# Side-chain replacements in a minibinder against a monooxygenase

Target, a monooxygenase: MSATAANVYIALQNNDDTRPIIDAITEANPHAVVSQFPAMVKIDAPGHLTIVRELVAGKLGRDWDLQEIHLNLISLCGNIDEDEDAFTLRWNA

Starting minibinder: GESPYEQPIKEALKTFEDFAKENGATVTAEEDEVNNILILTITFDDPNYKGFTVEYEVDGGLARAISMRIR

In silico complex, binder last:
Amino acid sequence: MSATAANVYIALQNNDDTRPIIDAITEANPHAVVSQFPAMVKIDAPGHLTIVRELVAGKLGRDWDLQEIHLNLISLCGNIDEDEDAFTLRWNA
Amino acid sequence: GESPYEQPIKEALKTFEDFAKENGATVTAEEDEVNNILILTITFDDPNYKGFTVEYEVDGGLARAISMRIR
């Protein structure tokens, strides 16, 4: 079990606007490790990490477009697999 | 389908510059042109959180983050 799996990560600004988004990411990715810093949250996961549009929208109480993630993005690392419903970072196709 | 996340180098720089201005931090940039690496660092004057560094592979005006290290 896998110290050898590469982590993907996403780092977001940490503010009132992003707290529901971070909550949704955390809920969808129970394998992820959340590290909080002043003004930033970094979320690391072995292998993959998924952002689910409807879960984020539910936490926000409004419609949310996956492209809005870029408004608060500091950095991310991983291959992107995106469709209408989800944005996934992963190292394997 | 899947694709590597890449962004314009100018966008990565603007993100770091904006973050630094908003949070009272300093941004520095280092380039290793031989290895096509860009290193962006945010520095806080805070004994408990000095900041972070991101390394990018760069090619043709585009950057792909390869690591982020918390200081």

All structures and binding effects described here came from computational prediction, not from laboratory measurement.

## p.Glu2Asn

The binder's Glu2, in the N-terminal loop, lay against target Asp81 and Ala93, its negative charge close to that of the aspartate. Replacing it with asparagine was predicted to leave binding about the same, so the starting design remained the parent, the design to beat. Asn2 touched target Ile80 and Asp81. Relieving the charge repulsion was apparently not enough by itself.

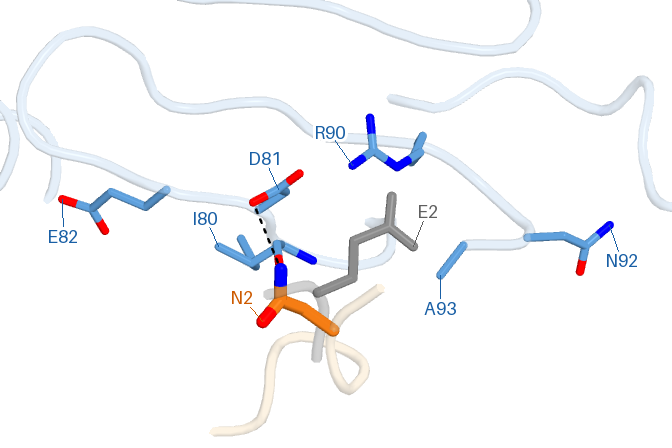
Binder p.Glu2Asn, with the old side chain gray, the new one orange, and target residues including Ile80, Asp81 and Ala93 blue. Dashes in these pictures mark polar contacts in a single prediction; the discussion ignores those that don't recur across predictions.

## p.Phe16Ser

Phe16, in the binder's first helix, only grazed target Ile74. Serine here was computed to be strongly unfavorable. No reliable bound arrangement emerged, and so slight a contact hardly explained that. The ring may have supported the binder's own core.

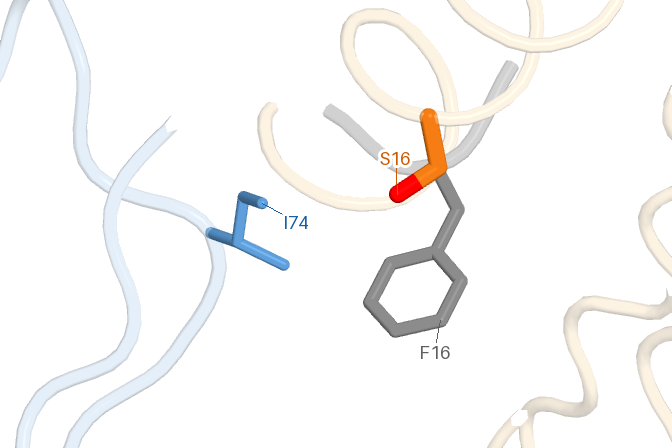
Binder p.Phe16Ser overlaid on the parent's pose, beside target Ile74.

## p.Tyr49Phe

This replacement removed the hydroxyl from binder Tyr49, a loop residue resting on target Phe37 and Pro38. Predicted binding hardly changed, and the parent was kept. Phe49 held both contacts, suggesting that the ring did the work.

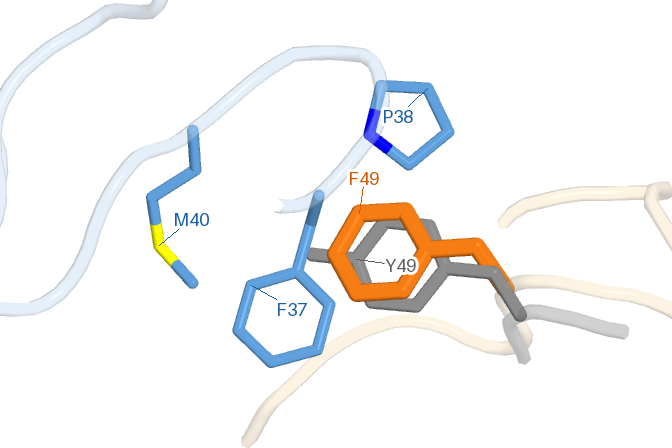
Binder p.Tyr49Phe with target Phe37, Pro38 and Met40.

## p.Ile70Val

Binder Ile70, on the fifth strand, leaned against target Phe37. The calculation was indifferent to valine, and the parent stayed. Val70 still reached Phe37, so the extra carbon seemed dispensable. Elsewhere, binder Glu2 lost touch with target Ala93.

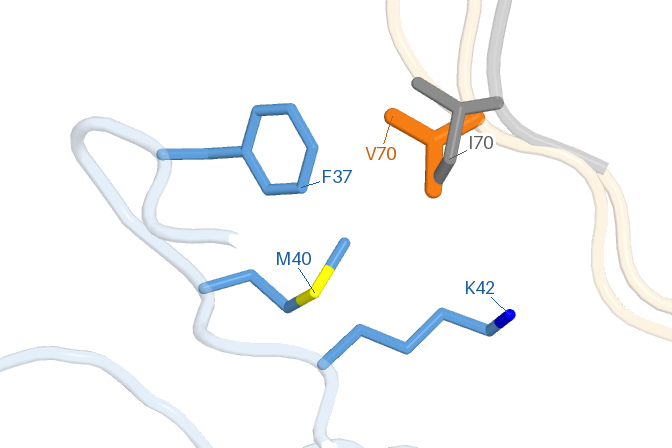
Binder p.Ile70Val with target Phe37, Met40 and Lys42.

## p.Glu2Trp

A large indole replaced binder Glu2 beside target Asp81 and Ala93. The modelled interface deteriorated sharply. Trp2 settled on target Ile80 and the binder shifted: its Tyr5 left target His70, and its Phe52 left target Ile74. Binder Phe16, Phe19 and Phe44 gained contacts, but accommodating the ring probably cost better packing than it created.

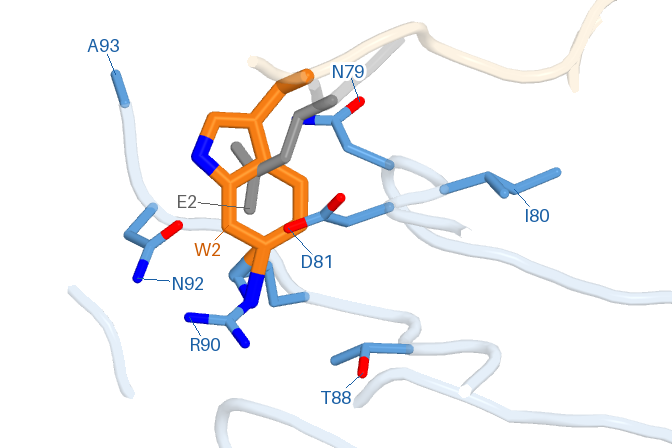
Binder p.Glu2Trp near target Asn79, Ile80, Asp81 and Arg90.

## p.Glu2Trp, p.Glu22Leu and p.Phe52Trp

Besides Glu2 next to target Asp81, this mutant changed the binder's helical Glu22, which brushed target Gln13, and its fourth-strand Phe52, which sat on target Met40 and Ile74. The combination was predicted to impair binding severely. It gave no dependable complex. Trp2 had been damaging alone, so the effects of the other two remained unknown.

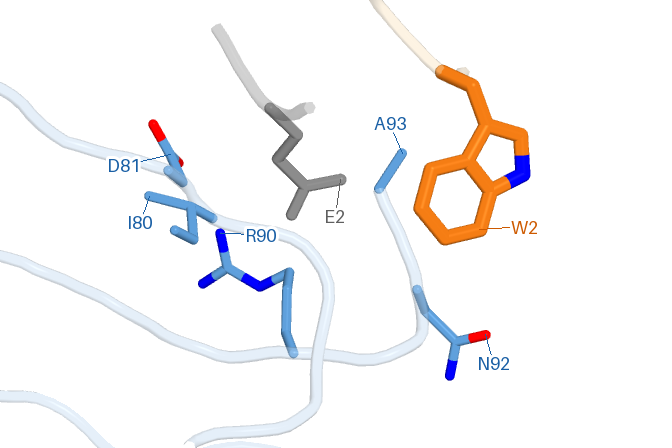
Binder p.Glu2Trp overlaid on the parent's pose, near target Ile80, Asp81 and Arg90.

## p.Glu2Asn, p.Thr15Ile and p.Ile70Val

In the parent, Glu2 lay near target Asp81 and Ala93, helical Thr15 touched target Ile74, and Ile70 touched target Phe37. Together these replacements were predicted to improve binding, and the mutant became the new parent.

Asn2 now hydrogen-bonded to target Asn79 and also contacted Asp81 and Arg90, while Ile15 and Val70 kept their predecessors' partners. Isoleucine plausibly suited the hydrophobic target Ile74 better than polar threonine had. The other two replacements had been neutral singly, but Ile15 was never tested alone, so the gain could have required the combination.

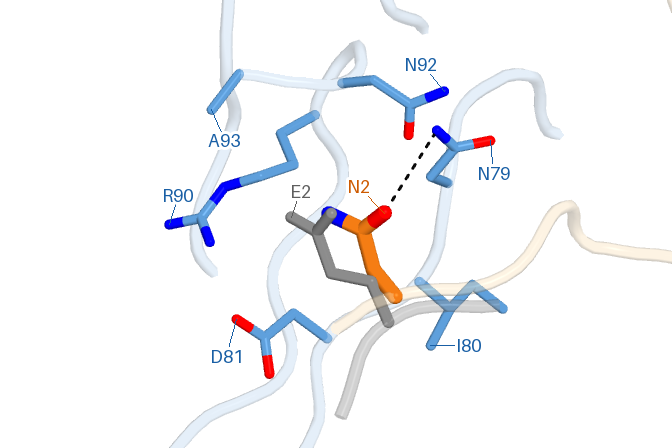
Binder p.Glu2Asn with target Asn79, Ile80, Asp81 and Arg90.

## p.Glu22Met, p.Phe52Glu and p.Ala65Val

Binder Phe52 covered target Met40 and Ile74. The binder's Glu22 just reached target Gln13, and its fifth-strand Ala65 skimmed target Tyr9, Ser75, Leu76 and Cys77. The calculation heavily disfavored this mutant and could not place it with confidence. A carboxylate on a hydrophobic patch was a likely culprit, although no replacement was isolated.

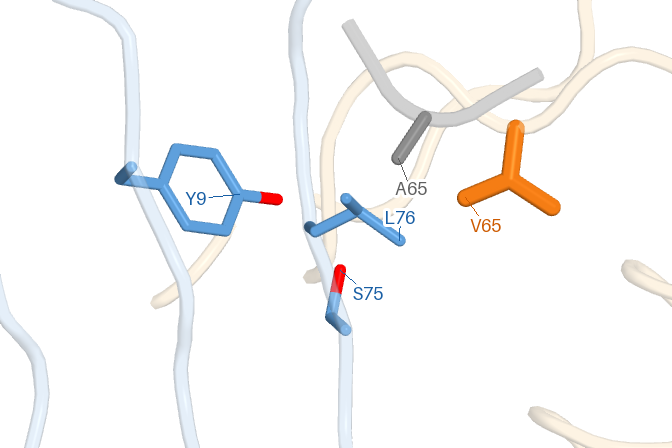
Binder p.Ala65Val overlaid on the parent's pose, with target Tyr9, Ser75 and Leu76.

## p.Asn2Lys

Binder Asn2 had hydrogen-bonded to target Asn79 while touching Asp81 and Arg90. Lysine in its place was expected to hurt binding. Lys2 retained only the Asp81 contact and formed no salt bridge. Binder Tyr5 also lost target His70 and Leu73, and binder Tyr49 lost target Phe37, despite new contacts by three binder phenylalanines. The long cation perhaps fitted poorly so near the target's Arg90.

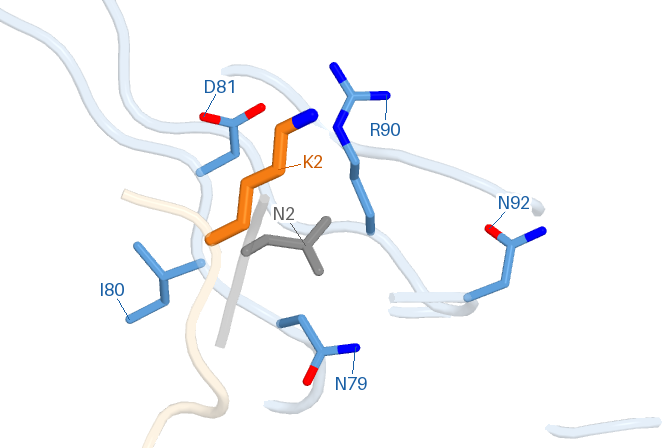
Binder p.Asn2Lys with target Asn79, Asp81 and Arg90.

## p.Ser3Glu

The binder's loop residue Ser3 made a backbone-to-backbone hydrogen bond with target Ile80. Glutamate was computed to be neutral and was not carried forward. The bond persisted, presumably because it did not involve the side chain.

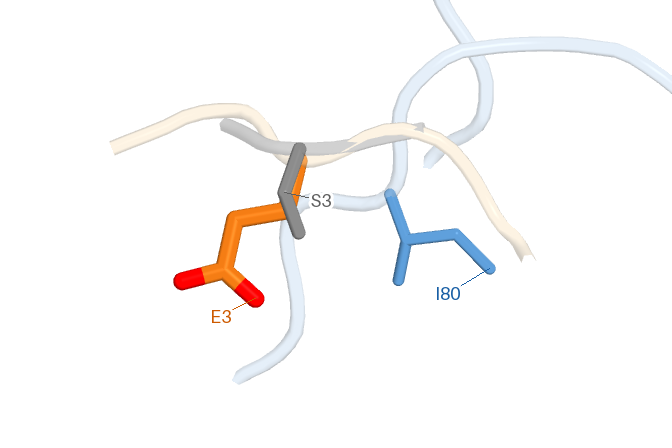
Binder p.Ser3Glu beside target Ile80.

## p.Ser3Tyr, p.Phe52Val and p.Ser67Phe

On the binder, Ser3 bonded to the backbone of target Ile80, Phe52 rested on target Met40 and Ile74, and fifth-strand Ser67 lightly touched target Tyr9. With all three replaced, the modelled interface deteriorated.

Tyr3 kept the backbone bond, and Phe67 made little more of Tyr9. Val52 touched target Phe37 in place of its former partners, and binder Tyr5 lost target His70 and Leu73. Valine may have been too small for the patch, though the blame could not be assigned.

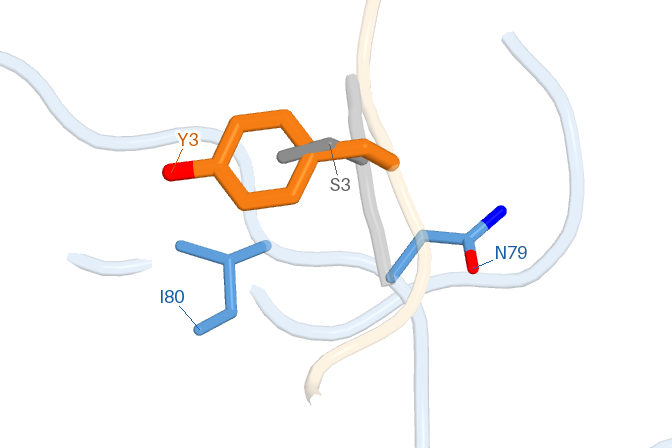
Binder p.Ser3Tyr with target Asn79 and Ile80.

## p.Asn2Glu, p.Tyr5Phe and p.Ser67Val

The parent's loop residue Tyr5 nestled against target His70, Leu73, Leu76 and Ile80, with a backbone hydrogen bond to Gly78. Its Asn2 bonded to target Asn79, and its Ser67 grazed target Tyr9. This mutant was computed to be highly unfavorable.

Glu2 formed a salt bridge with target Arg90 but again put like charge near Asp81. Phe5 lost His70 and the Gly78 bond, Val67 made only marginal contacts, and binder Phe52 came off target Ile74. The salt bridge apparently could not offset these combined losses.

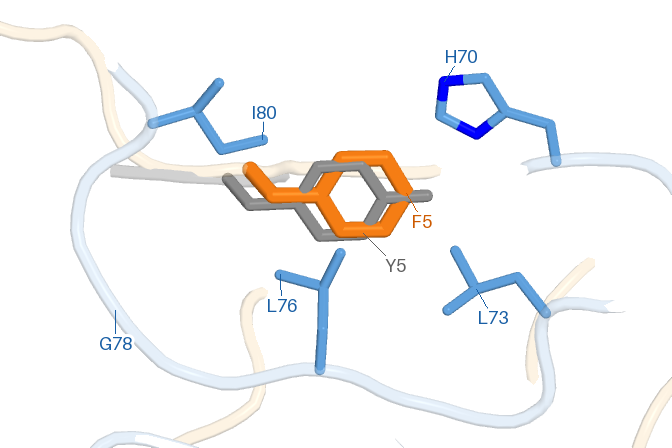
Binder p.Tyr5Phe with target His70, Leu73, Leu76, Gly78 and Ile80.

## p.Asn48Asp

Asn48, in a binder loop, had no consistent partner on the target. Aspartate was expected neither to help nor to hurt, and the parent stood. Asp48 likewise stayed clear of the target, which probably explained the tolerance. Binder Asn2 picked up a contact with target Ile80.

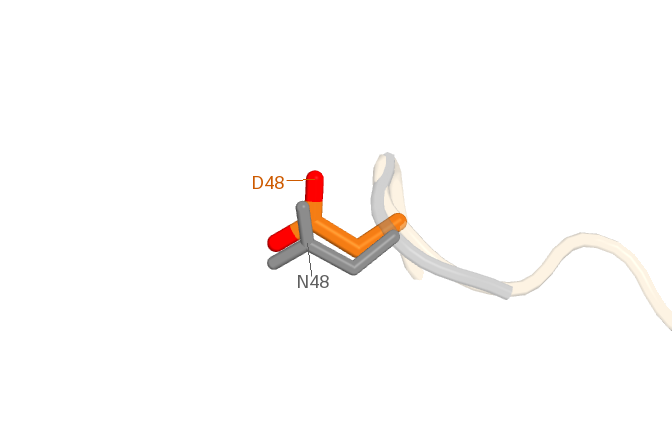
Binder p.Asn48Asp, with no target residue near enough to draw.

## p.Asn2Tyr

Tyrosine replaced the binder amide that hydrogen-bonded to target Asn79. The calculation disfavored it. Tyr2 spread over target Asn79, Asp81, Arg90 and Ala93 without that bond, while binder Tyr5 lost target His70 and Leu73. As with tryptophan and lysine, a larger side chain here seemed to unseat the neighboring loop.

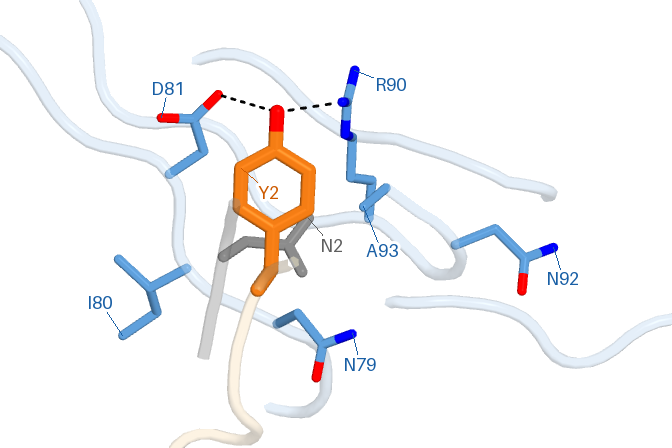
Binder p.Asn2Tyr with target Asn79, Asp81, Arg90 and Ala93.

## p.Arg71Gln

Arg71, the binder's C-terminal residue, made no lasting contact with the target. Glutamine was favored by the calculation, and this mutant became the parent. Gln71 had no steady partner either, but binder Phe16 now engaged target Ile74, and binder Lys50 took over from Tyr49 against target Phe37. The effect was presumably indirect, and the contacts did not reveal its cause.

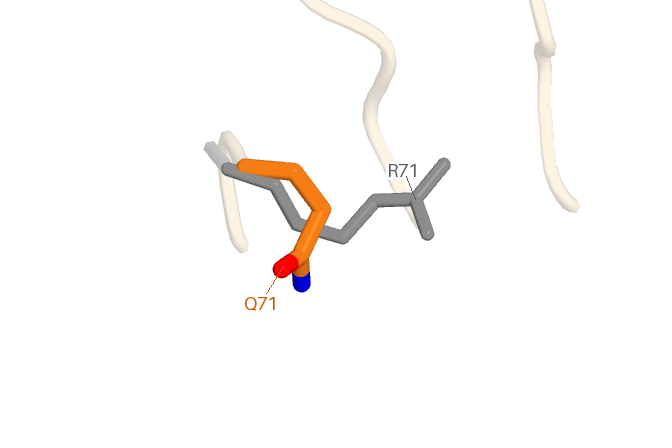
Binder p.Arg71Gln, with no target residue near enough to draw.

## p.Val34Lys, p.Arg64Glu and p.Ser67Arg

Neither the binder's loop residue Val34 nor its fifth-strand Arg64 held on to the target, and its Ser67 only brushed target Tyr9. Replacing all three was expected to hurt binding badly. No trustworthy bound structure resulted, leaving it unclear which of the charge changes mattered.

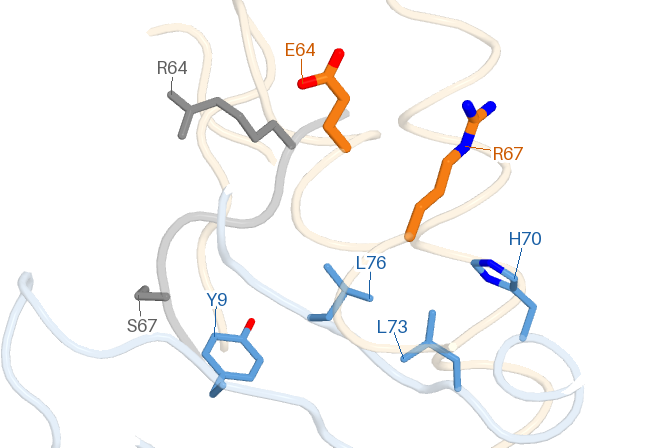
Binder p.Ser67Arg and p.Arg64Glu overlaid on the parent's pose, with target Tyr9, His70, Leu73 and Leu76.

## p.Glu22Tyr, p.Phe52Glu and p.Ser67Tyr

Binder Glu22 and Ser67 lay at the fringes of target Gln13 and Tyr9, respectively, whereas binder Phe52 pressed on target Met40 and Ile74. The mutant was strongly disfavored by the calculation, with no convincing placement on the target. Both mutants carrying Glu52 had now behaved alike, consistent with a need for hydrophobic packing there, although bulk at binder position 67 could also have contributed.

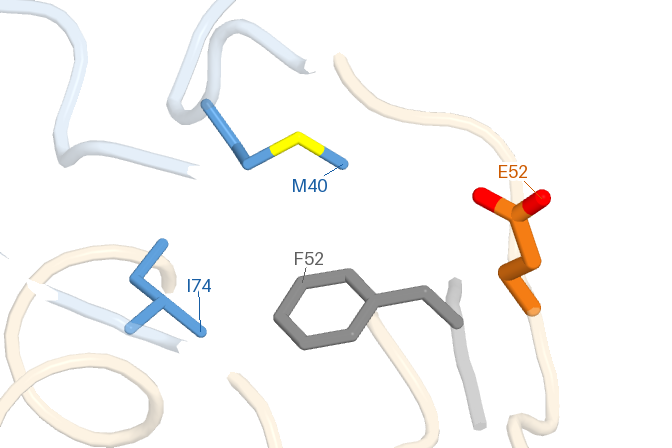
Binder p.Phe52Glu overlaid on the parent's pose, with target Met40 and Ile74.

## p.Ser3Glu in the Gln71 parent

Binder Ser3, still paired with the backbone of target Ile80, was again replaced with glutamate. The modelled interface was about as good as before, and serine stayed. Glu3 preserved the hydrogen bond, again pointing to a main-chain role.

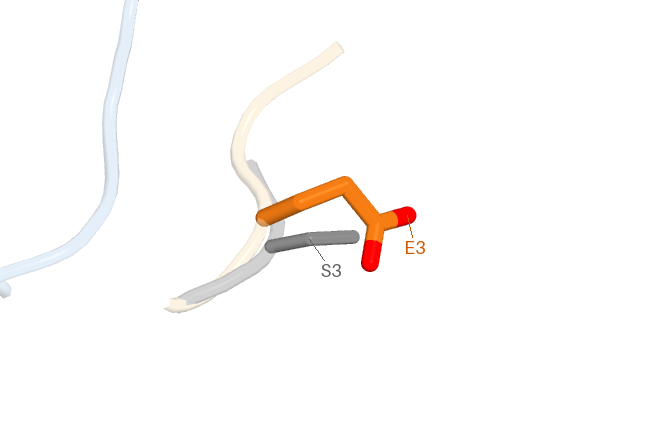
Binder p.Ser3Glu, with no target residue near enough to draw.

## p.Ser67Arg

Binder Ser67, in glancing contact with target Tyr9, was this time changed alone. Arginine was predicted to impair binding greatly. Arg67 scarcely touched target Tyr9 and Cys77, yet binder Lys50, Phe52 and Met68 lost target Phe37, Ile74 and Met40, respectively. New contacts by binder Phe16, Phe19 and Phe44 did not compensate. The long, charged side chain probably disturbed how the sheet sat on the target, and could have sufficed to sink the earlier triple mutant containing it.

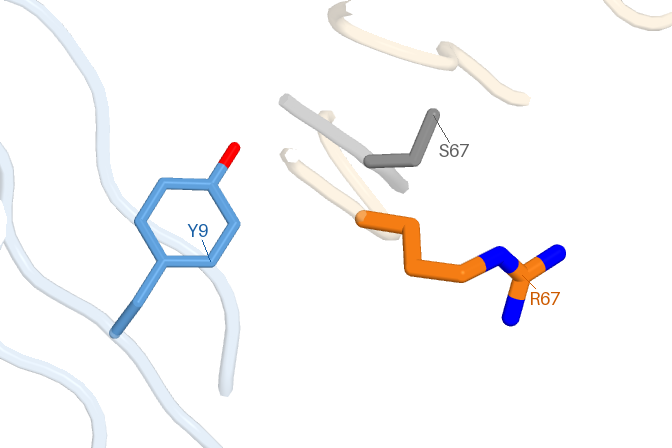
Binder p.Ser67Arg beside target Tyr9.

## The resulting design: p.Glu2Asn, p.Thr15Ile, p.Ile70Val and p.Arg71Gln

The best design carried these four replacements. The calculation favored it by a wide margin over the start and modelled its interface confidently.

Final sequence: GNSPYEQPIKEALKIFEDFAKENGATVTAEEDEVNNILILTITFDDPNYKGFTVEYEVDGGLARAISMRVQ

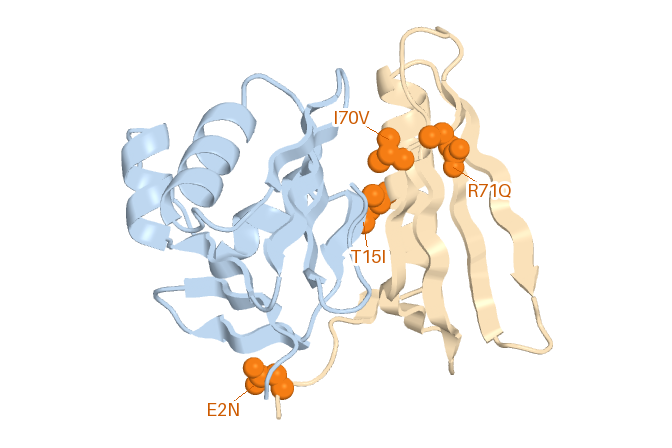
The whole final complex, with the target pale blue, the binder pale orange, and side chains that differ from the start as orange spheres.

## What this target wanted from a binder

The predictions favored hydrophobic cover over target Ile74 and Met40. Binder Ile15, Phe16, Phe19 and Phe52 surrounded Ile74, with Phe52 also reaching Met40. Binder Met68 spanned target Tyr9, Ala11, Met40 and Lys42, and binder Val54 met target Ser75. Along target Phe37 to Ala39 lay binder Tyr49, Lys50 and Val70, where either tyrosine or phenylalanine served at 49, and either isoleucine or valine at 70.

The binder's N-terminal loop supplied another anchor. The favored arrangement had a compact, neutral asparagine at 2, a backbone bond from position 3 to target Ile80, and Tyr5 seated against target His70, Leu73, Leu76 and Ile80. At the binder's other end, glutamine was preferred to arginine at 71, for no clear reason.

The predictions argued against lysine or large aromatics at binder position 2, serine at 16, and arginine at 67. Every mutant replacing binder Phe52 was also disfavored, though always with other changes present. Added contacts were a poor guide by themselves: whenever binder Tyr5 left target His70 or binder Phe52 left target Ile74, predicted binding suffered despite gains elsewhere.